# Reading a Nanobody Interface on a GIY-YIG Nuclease Domain

## The starting design and how it sits

The target is a GIY-YIG nuclease family protein from Flavobacteriaceae, and the sequence shown may be one domain of it. The binder is a nanobody, a single antibody domain that touches its target mainly through three loops, CDR1, CDR2 and CDR3. Both chains are numbered sequentially from the first residue shown.

Target sequence: MPYCYILYSPSKNTYYTGFTQTDLTDRISKHNSGFYDKTYSSYCNDWTLYLSIECNDVNQAIKIEKHIKRMKSKVYITNLKKYPEMVDKLLDL

Starting binder sequence: QVQLVESGGGLVQVGGSLRLSCVVSGSISPHYVEGWYRQAPGKRREMVADIDSYGGKFYAGSVKGRFTISRDNAKKTSYLQMNNVKPEDTGVYYCRLVEIKTYWGQGTQVTVSS

Predicted structure:
Amino acid sequence: MPYCYILYSPSKNTYYTGFTQTDLTDRISKHNSGFYDKTYSSYCNDWTLYLSIECNDVNQAIKIEKHIKRMKSKVYITNLKKYPEMVDKLLDL
Amino acid sequence: QVQLVESGGGLVQVGGSLRLSCVVSGSISPHYVEGWYRQAPGKRREMVADIDSYGGKFYAGSVKGRFTISRDNAKKTSYLQMNNVKPEDTGVYYCRLVEIKTYWGQGTQVTVSS
Repeated sequence: MPYCYILYSPSKNTYYTGFTQTDLTDRISKHNSGFYDKTYSSYCNDWTLYLSIECNDVNQAIKIEKHIKRMKSKVYITNLKKYPEMVDKLLDL
Repeated sequence: QVQLVESGGGLVQVGGSLRLSCVVSGSISPHYVEGWYRQAPGKRREMVADIDSYGGKFYAGSVKGRFTISRDNAKKTSYLQMNNVKPEDTGVYYCRLVEIKTYWGQGTQVTVSS
């Protein structure tokens, strides 16, 4: 089952958006261990799950990930958690 | 299957206190966010507070300093301690768990009376 996910780093006060078709737990652990060397996610080692969005297929997960990244907005990201109806709108894209 | 059951809602006087509980049944991922949301009549559901599996906490500005979220891992229970309540805190309070999937409880009514 594909997911679009958002991680938060308390130490850097920053967010990371990604998608996965595999186990999200393993994915977060790999981000924190530096497994994806030379990516933005390796900048931090204290990623926590901020939000996950279960998608119907991989194309939807990629589309939503790209949309969130395109916004380049911490306020948009925090509002996605604050207002669940915003996530519902993304699933309708 | 994961199920969430809220309890502790009811009538509380302005300035009073109330503690909400959310019990999680079933197995959950080691990476999760558990939170409390509320919905007043005619308003959209909005976040009040959440706590992640590492103890990180977020609060809505309107409740910061008055509400406290906590979790008892042994009981699989989160708590929302509501202190110094105001009329605008009236609404249905829902617990939410985000991990592999998103789960919602059925809601518990909180009514703040003057």

The structures here are computer models, and the outcomes are likewise calculated from predicted interfaces; nobody has measured binding.

In the starting model, the binder lies across a target strand running from Thr48 to Ser52, with a helix on either side. CDR1 reaches the first helix: binder Ser29, Pro30 and His31 meet target Thr25, and His31 also meets Ile28. Binder Val33 sits over Leu49 and Tyr50 on the strand. In CDR2, Asp50 forms a salt bridge with target Lys81, while Asp52 and Tyr54 lie against Thr48 and Phe58 against Tyr8 and Tyr50. CDR3 follows the strand's far end, where Val98 touches Leu51 and Ser52, Glu99 hydrogen-bonds to Ser52 through its backbone, Ile100 meets Tyr3 and Lys101 lies along Glu54. Framework residues Tyr37, Arg44, Glu46, Met47 and Trp104 cover the stretch from Lys81 to Glu85.

Each round changes one or more residues of the current baseline. A mutant replaces the baseline only if it is superior by the score.

## The central strand and Lys81

Round 1 makes the mutation Val33Tyr. The old valine, in CDR1, packs against target Leu49 and Tyr50. The mutant is level with the baseline by the score, so the baseline stays. Tyr33 now touches Tyr50, Leu51 and Lys81, but Met47 and Asp50 lose packing on Lys81, and Val98 loses Leu51. A likely reading is that the larger aromatic side chain gains contacts of its own at its neighbours' expense.

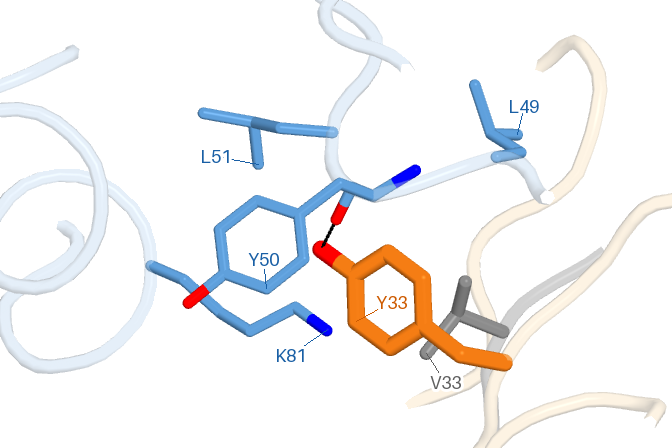
Close-up of Val33Tyr, with the old side chain in gray, the new one in orange and target residues Leu49, Tyr50, Leu51 and Lys81 in blue. The close-ups each come from a single predicted structure, whose polar contacts are dashed; only those that persist from model to model count as bonds in the text.

Round 2 combines Ser29Asp/Asp50Gly. Ser29 hydrogen-bonds to target Thr25; Asp50 packs against Lys81 and forms a salt bridge with it. The pair is far inferior by the score, and the baseline is kept. The model no longer places the binder with confidence, so there are no new contacts to read. Glycine has no side chain to answer the charge of Lys81, which may contribute, but the pair cannot separate that loss from the effect of Asp29.

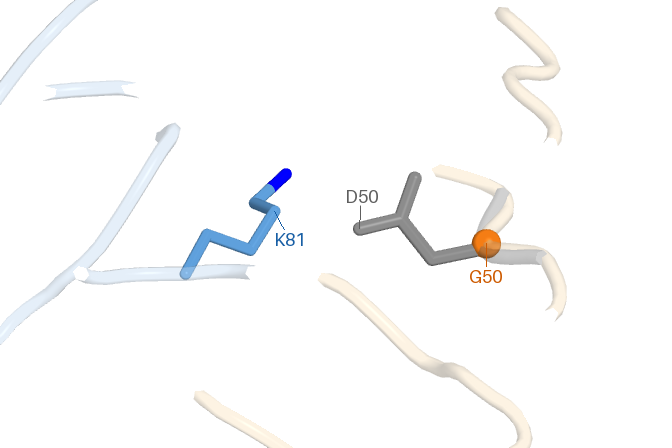
Close-up of Asp50Gly, laid onto the earlier design's pose, with target residue Lys81.

Round 3 combines Arg96Asn/Lys101Ala, both in CDR3. Arg96 only grazes Leu51 and Lys81, while Lys101 lies against target Glu54. By the score this mutant is far inferior, and the baseline does not change. Again the predicted placement is unreliable. Alanine removes a positive charge that sits near the negative Glu54, a plausible cost, though Asn96 may share the blame.

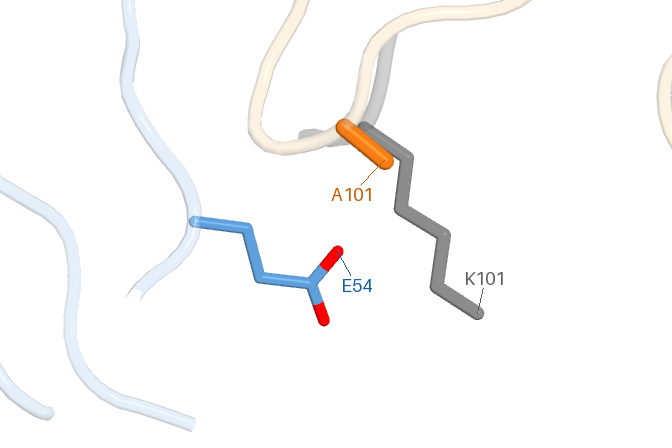
Close-up of Lys101Ala, laid onto the earlier design's pose, with target residue Glu54.

Round 4 makes Asp50Glu alone. The aspartate packs against Lys81 and pairs with its charge; glutamate keeps the negative charge on a slightly longer side chain. The mutant is far inferior by the score, so Asp50 remains in the baseline. No dependable arrangement emerges from the model. Since the charge is unchanged, the likely problem is size: the spot facing Lys81 seems to have little room for extra length.

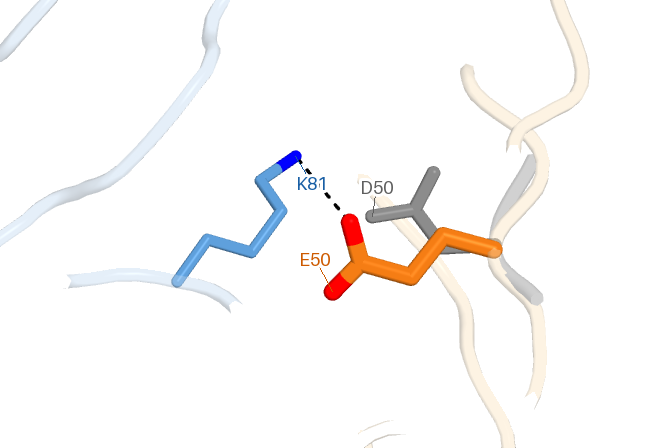
Close-up of Asp50Glu, with target residue Lys81.

## CDR3 along the strand

Round 5 makes Glu99Ser. Glu99 holds target Ser52 through a backbone hydrogen bond, and its side chain has no listed contact. The score puts mutant and baseline about even, and the baseline is retained. Ser99 only skims Leu24, Leu49 and Ser52, the backbone bond is gone, and Ile100 loses its packing on Tyr3. The contacts alone would suggest a loss, so they do not explain the tie; the glutamate's charge, at least, appears dispensable.

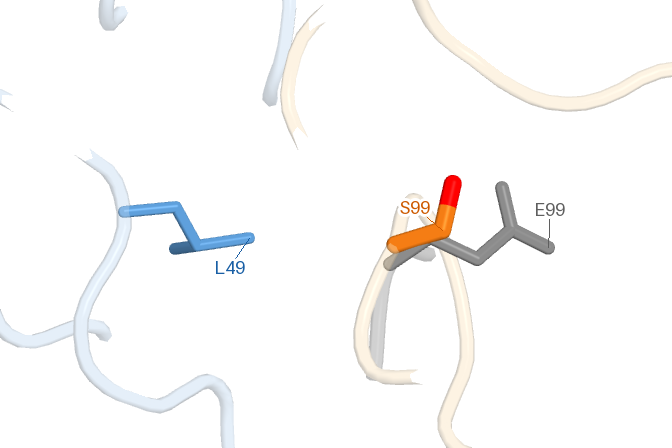
Close-up of Glu99Ser, with target residue Leu49.

Round 6 combines Asp50Arg/Ile100Phe. Asp50 pairs with Lys81, and Ile100 packs against Tyr3. The result is far inferior by the score, and the baseline carries on unchanged. The binder has no trustworthy placement here. Arginine would set a positive charge against the positive Lys81, so repulsion is a reasonable inference, but the bulkier Phe100 changes at the same time.

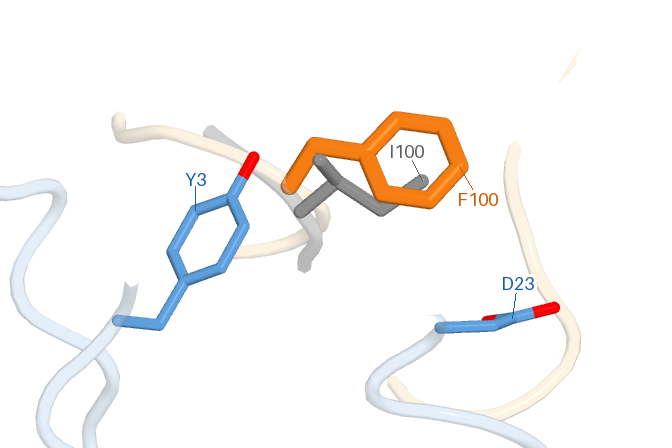
Close-up of Ile100Phe, laid onto the earlier design's pose, with target residues Tyr3 and Asp23.

Round 7 combines Val33Met/Ile100Tyr/Thr102Leu. Val33 packs against Leu49 and Tyr50, Ile100 against Tyr3, and Thr102 grazes Ser52. This triple is far inferior by the score, leaving the baseline as it was. The model does not settle on a pose, so the contacts cannot say why. All three new side chains are larger than the old ones, and crowding is possible, but no single mutation can be blamed.

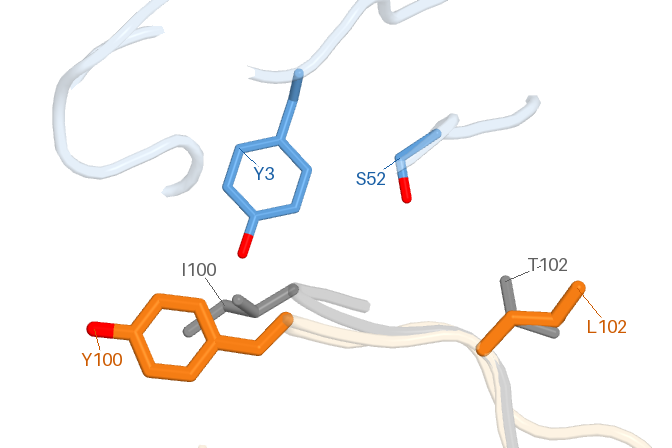
Close-up of Ile100Tyr and Thr102Leu, laid onto the earlier design's pose, with target residues Tyr3 and Ser52.

Round 8 makes Ile100Pro on its own. The isoleucine packs against target Tyr3 near the end of CDR3. The mutant is far superior by the score and becomes the new baseline. Pro100 touches Tyr3 and Leu24, and its backbone hydrogen-bonds to Ser52; Asp52 also gains a hydrogen bond to Thr48. Val33 meanwhile loses Leu49 and Tyr50, and Val98 loses Leu51. A more compact nonpolar side chain probably lets the loop settle closer to the target here.

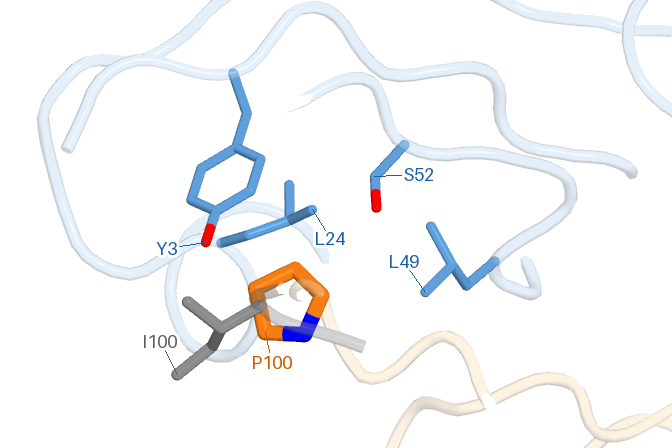
Close-up of Ile100Pro, with target residues Tyr3, Leu24, Leu49 and Ser52.

## The CDR2 rim and the first helix

Round 9 combines Tyr54Ala/Val98Ile. Tyr54, in CDR2, packs against Thr48; Val98, in CDR3, lightly touches Leu49 and Ser52. The pair is superior by the score and is carried forward as the baseline. Ala54 scarcely meets Thr48, while Ile98 adds a light touch on Leu51. Isoleucine offers slightly more nonpolar surface to the leucines, which may help, but the contact changes are small and the two mutations are not separated.

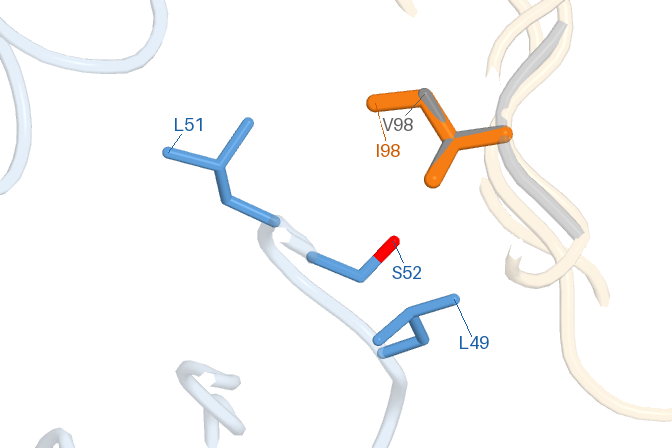
Close-up of Val98Ile, with target residues Leu49, Leu51 and Ser52.

Round 10 combines Asp50Pro/Phe58Val. Asp50 holds its salt bridge with Lys81, and Phe58 packs against Tyr8 and Tyr50. The mutant is far inferior by the score, so the baseline is not replaced. Its pose is too uncertain to interpret. Proline cannot supply the negative charge that faces Lys81, a likely part of the loss; valine also gives up an aromatic ring, and the pair leaves the shares unknown.

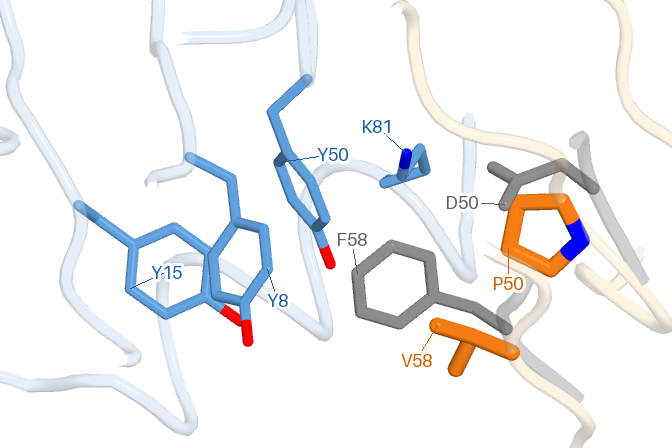
Close-up of Phe58Val and Asp50Pro, laid onto the earlier design's pose, with target residues Tyr8, Tyr15, Tyr50 and Lys81.

Round 11 combines Pro30Lys/His31Tyr/Pro100Ser. Pro30 packs against Thr25. His31 packs against Thr25 and Ile28 and hydrogen-bonds to Ser29. Pro100 touches Tyr3 and Leu24, with its backbone bonded to Ser52. The triple is superior by the score and becomes the baseline. Tyr31 keeps the helix contacts and adds packing on Ser29 and a hydrogen bond to Asn32. Lys30 hardly touches the target; Ser100 keeps Tyr3 and the backbone bond but not Leu24. Elsewhere, Val33 regains Tyr50 and Ile98 reaches Lys81. Tyrosine, both aromatic and polar, plausibly suits this mixed helix face, though the gain belongs to the set.

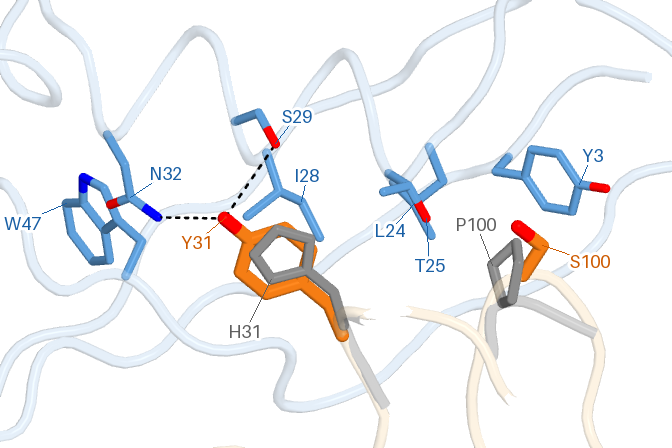
Close-up of His31Tyr and Pro100Ser, with target residues Tyr3, Leu24, Thr25, Ile28, Ser29, Asn32 and Trp47.

Round 12 combines Tyr31Ser/Ser100Tyr/Lys101Arg. Tyr31 holds the helix through Thr25, Ile28, Ser29 and Asn32; Ser100 touches Tyr3 and bonds to Ser52 through its backbone; Lys101 packs against Glu54. The mutant is inferior by the score, and the baseline remains. Tyr100 keeps the contacts of Ser100, and Arg101 gains a salt bridge with Glu54, but Ser31 only brushes Thr25, Ile28 and Leu49. Losing the large side chain at 31 may outweigh the added charge pairing, although the mutations are not isolated.

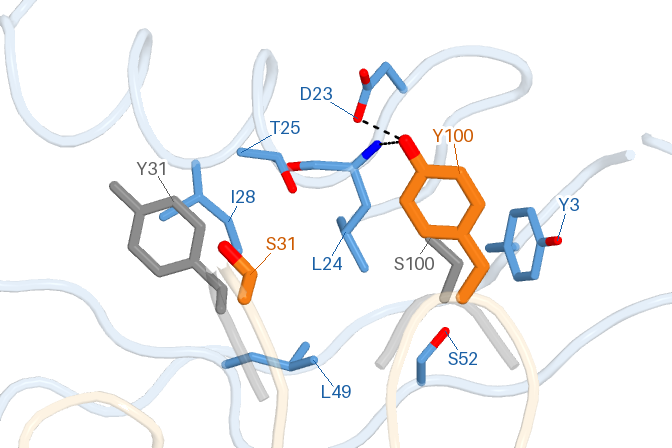
Close-up of Tyr31Ser and Ser100Tyr, with target residues Tyr3, Asp23, Leu24, Thr25, Ile28, Leu49 and Ser52.

## The CDR3 tip and the CDR1 face

Round 13 combines Arg96Phe/Ser100Asp. Arg96 makes light contact with Leu51, Lys81 and Pro84, and Ser100 has its contacts with Tyr3 and Ser52. The pair is far inferior by the score; the baseline stands. Asp100 retains both of those contacts, while Phe96 has no lasting contact with the target. The contacts do not account for so large a drop. The new negative charge at 100 or the loss of Arg96 could each matter.

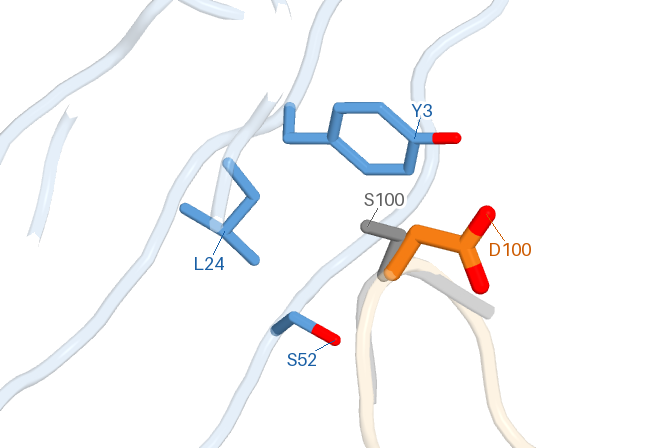
Close-up of Ser100Asp, with target residues Tyr3, Leu24 and Ser52.

Round 14 combines Tyr31Arg/Asp50Gly/Phe58Pro. Tyr31 grips the first helix and Asp50 pairs with Lys81, while Phe58 has no stable target contact in this baseline. By the score the triple is far inferior, and the baseline is unaltered. None of the three new residues holds the target. Val33, Asp52 and Ile98 lose packing too, though Ser53 gains a hydrogen bond to the backbone of Leu49. Losing the charge at 50 and the aromatic ring at 31 probably both hurt, in unknown proportion.

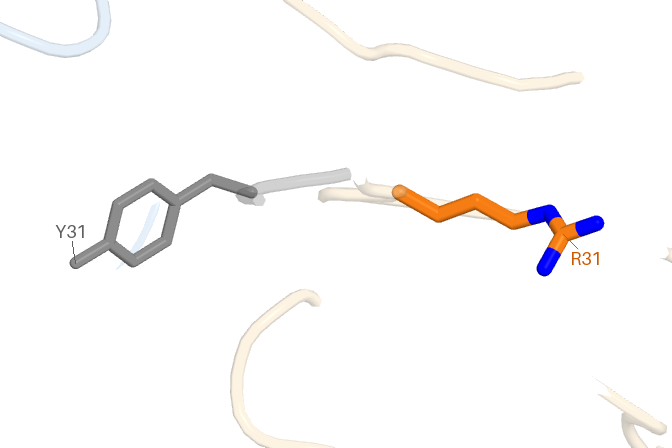
Close-up of Tyr31Arg, with the old binder laid onto the new pose and no target residue close enough to be drawn.

Round 15 combines Val33Tyr/Ser100Val. Val33 packs against Tyr50; Ser100 touches Tyr3 and bonds to Ser52 through its backbone. The pair is inferior by the score and is not adopted. Tyr33 hydrogen-bonds to Thr48 and packs on Thr48, Leu49, Tyr50 and Lys81, while Val100 adds Leu24 and Thr25. Tyr32 also gains Ile28, Thr48 and Leu49, but Tyr31 loses Thr25, Ile28 and its bond to Asn32. The bulk added at the centre may disturb the better-placed Tyr31.

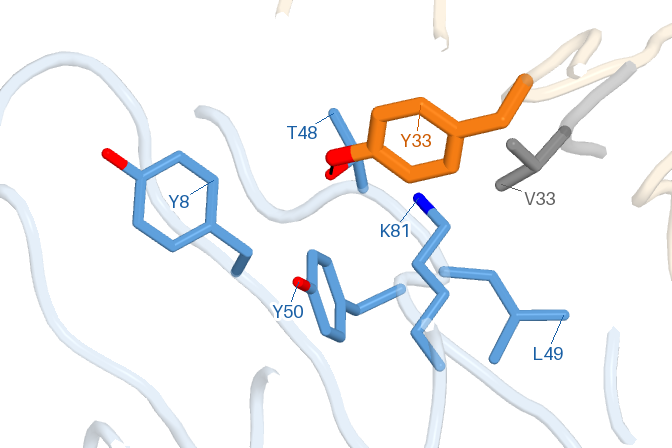
Close-up of Val33Tyr, with target residues Tyr8, Thr48, Leu49, Tyr50 and Lys81.

Round 16 makes Ser100Thr alone. The serine touches Tyr3, and its backbone bonds to Ser52. The mutant matches the baseline by the score, so serine stays. Thr100 keeps those contacts, packs on Leu24 and hydrogen-bonds to Asp23 and to the backbone of Leu24; Ile98 also gains Leu49. Why these extra contacts bring no predicted gain is not clear from the model.

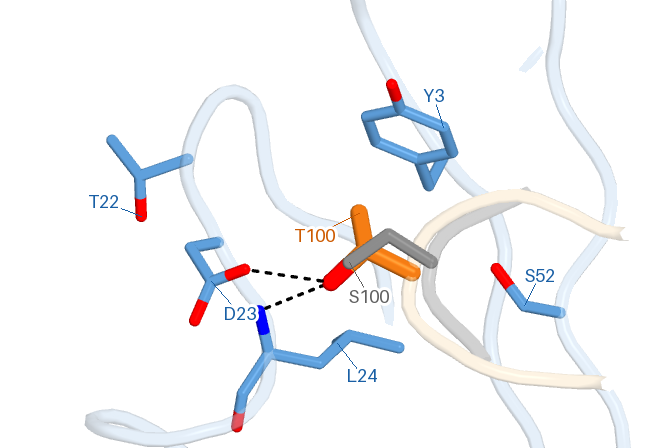
Close-up of Ser100Thr, with target residues Tyr3, Thr22, Asp23, Leu24 and Ser52.

## The whole interface

The best design is the baseline set in round 11. It carries Pro30Lys, His31Tyr, Tyr54Ala, Val98Ile and Ile100Ser relative to the start, and is far superior to it by the score, with a confidently predicted interface.

Final binder sequence: QVQLVESGGGLVQVGGSLRLSCVVSGSISKYYVEGWYRQAPGKRREMVADIDSAGGKFYAGSVKGRFTISRDNAKKTSYLQMNNVKPEDTGVYYCRLIESKTYWGQGTQVTVSS

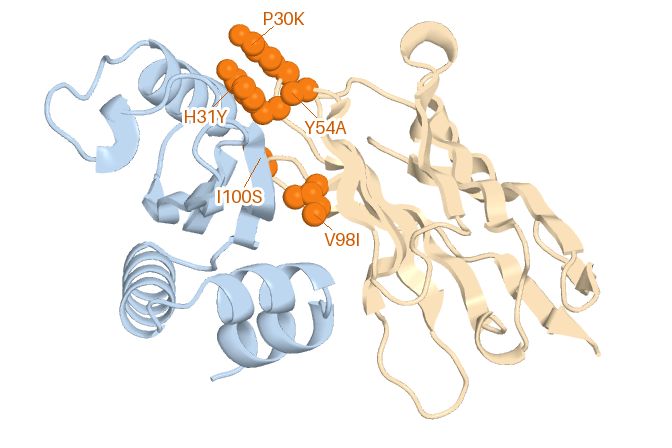
The whole final complex, with the target in pale blue, the binder in pale orange and the side chains that differ from the start as orange spheres.

## What this target wants from a binder

The clearest demand is at binder position 50. The predictions favor a short, negatively charged aspartate facing target Lys81. Glutamate alone is far inferior, and glycine, arginine and proline all appear in far inferior combinations.

At position 100, beside Tyr3 and Leu24, they favor a small side chain. Proline clearly outdoes isoleucine when tested alone, and serine and threonine are level. Phenylalanine, tyrosine, valine and aspartate occur only in losing combinations, so avoiding bulk or negative charge there is sensible but less certain.

At position 31, tyrosine suits the helix face formed by Thr25, Ile28, Ser29 and Asn32. It arrives in a winning set, and serine and arginine fall in losing ones, so the support is consistent but never isolated. Position 33 does well with a modest nonpolar valine over the strand; tyrosine there brings no gain alone. Isoleucine at 98 suits the nonpolar strand, with credit shared with Ala54.

Near Glu54, a positive charge at 101 looks sensible, but arginine's salt bridge does not rescue its combination. Arg96 is best left alone, since both of its replacements sit in far inferior pairs, while the side chain at 99 seems free to vary. Phe58 remains unresolved because it changes only alongside Asp50. Framework residues Tyr37, Met47 and Trp104 cover Lys81, Lys82 and Pro84 in the final model, but they are never mutated, so their importance is untested.

The broader lesson is that extra contacts do not guarantee a better predicted design. What the predictions favor is a matched charge at Lys81, a compact CDR3 tip and an aromatic, polar grip on the first helix, all held together in one pose.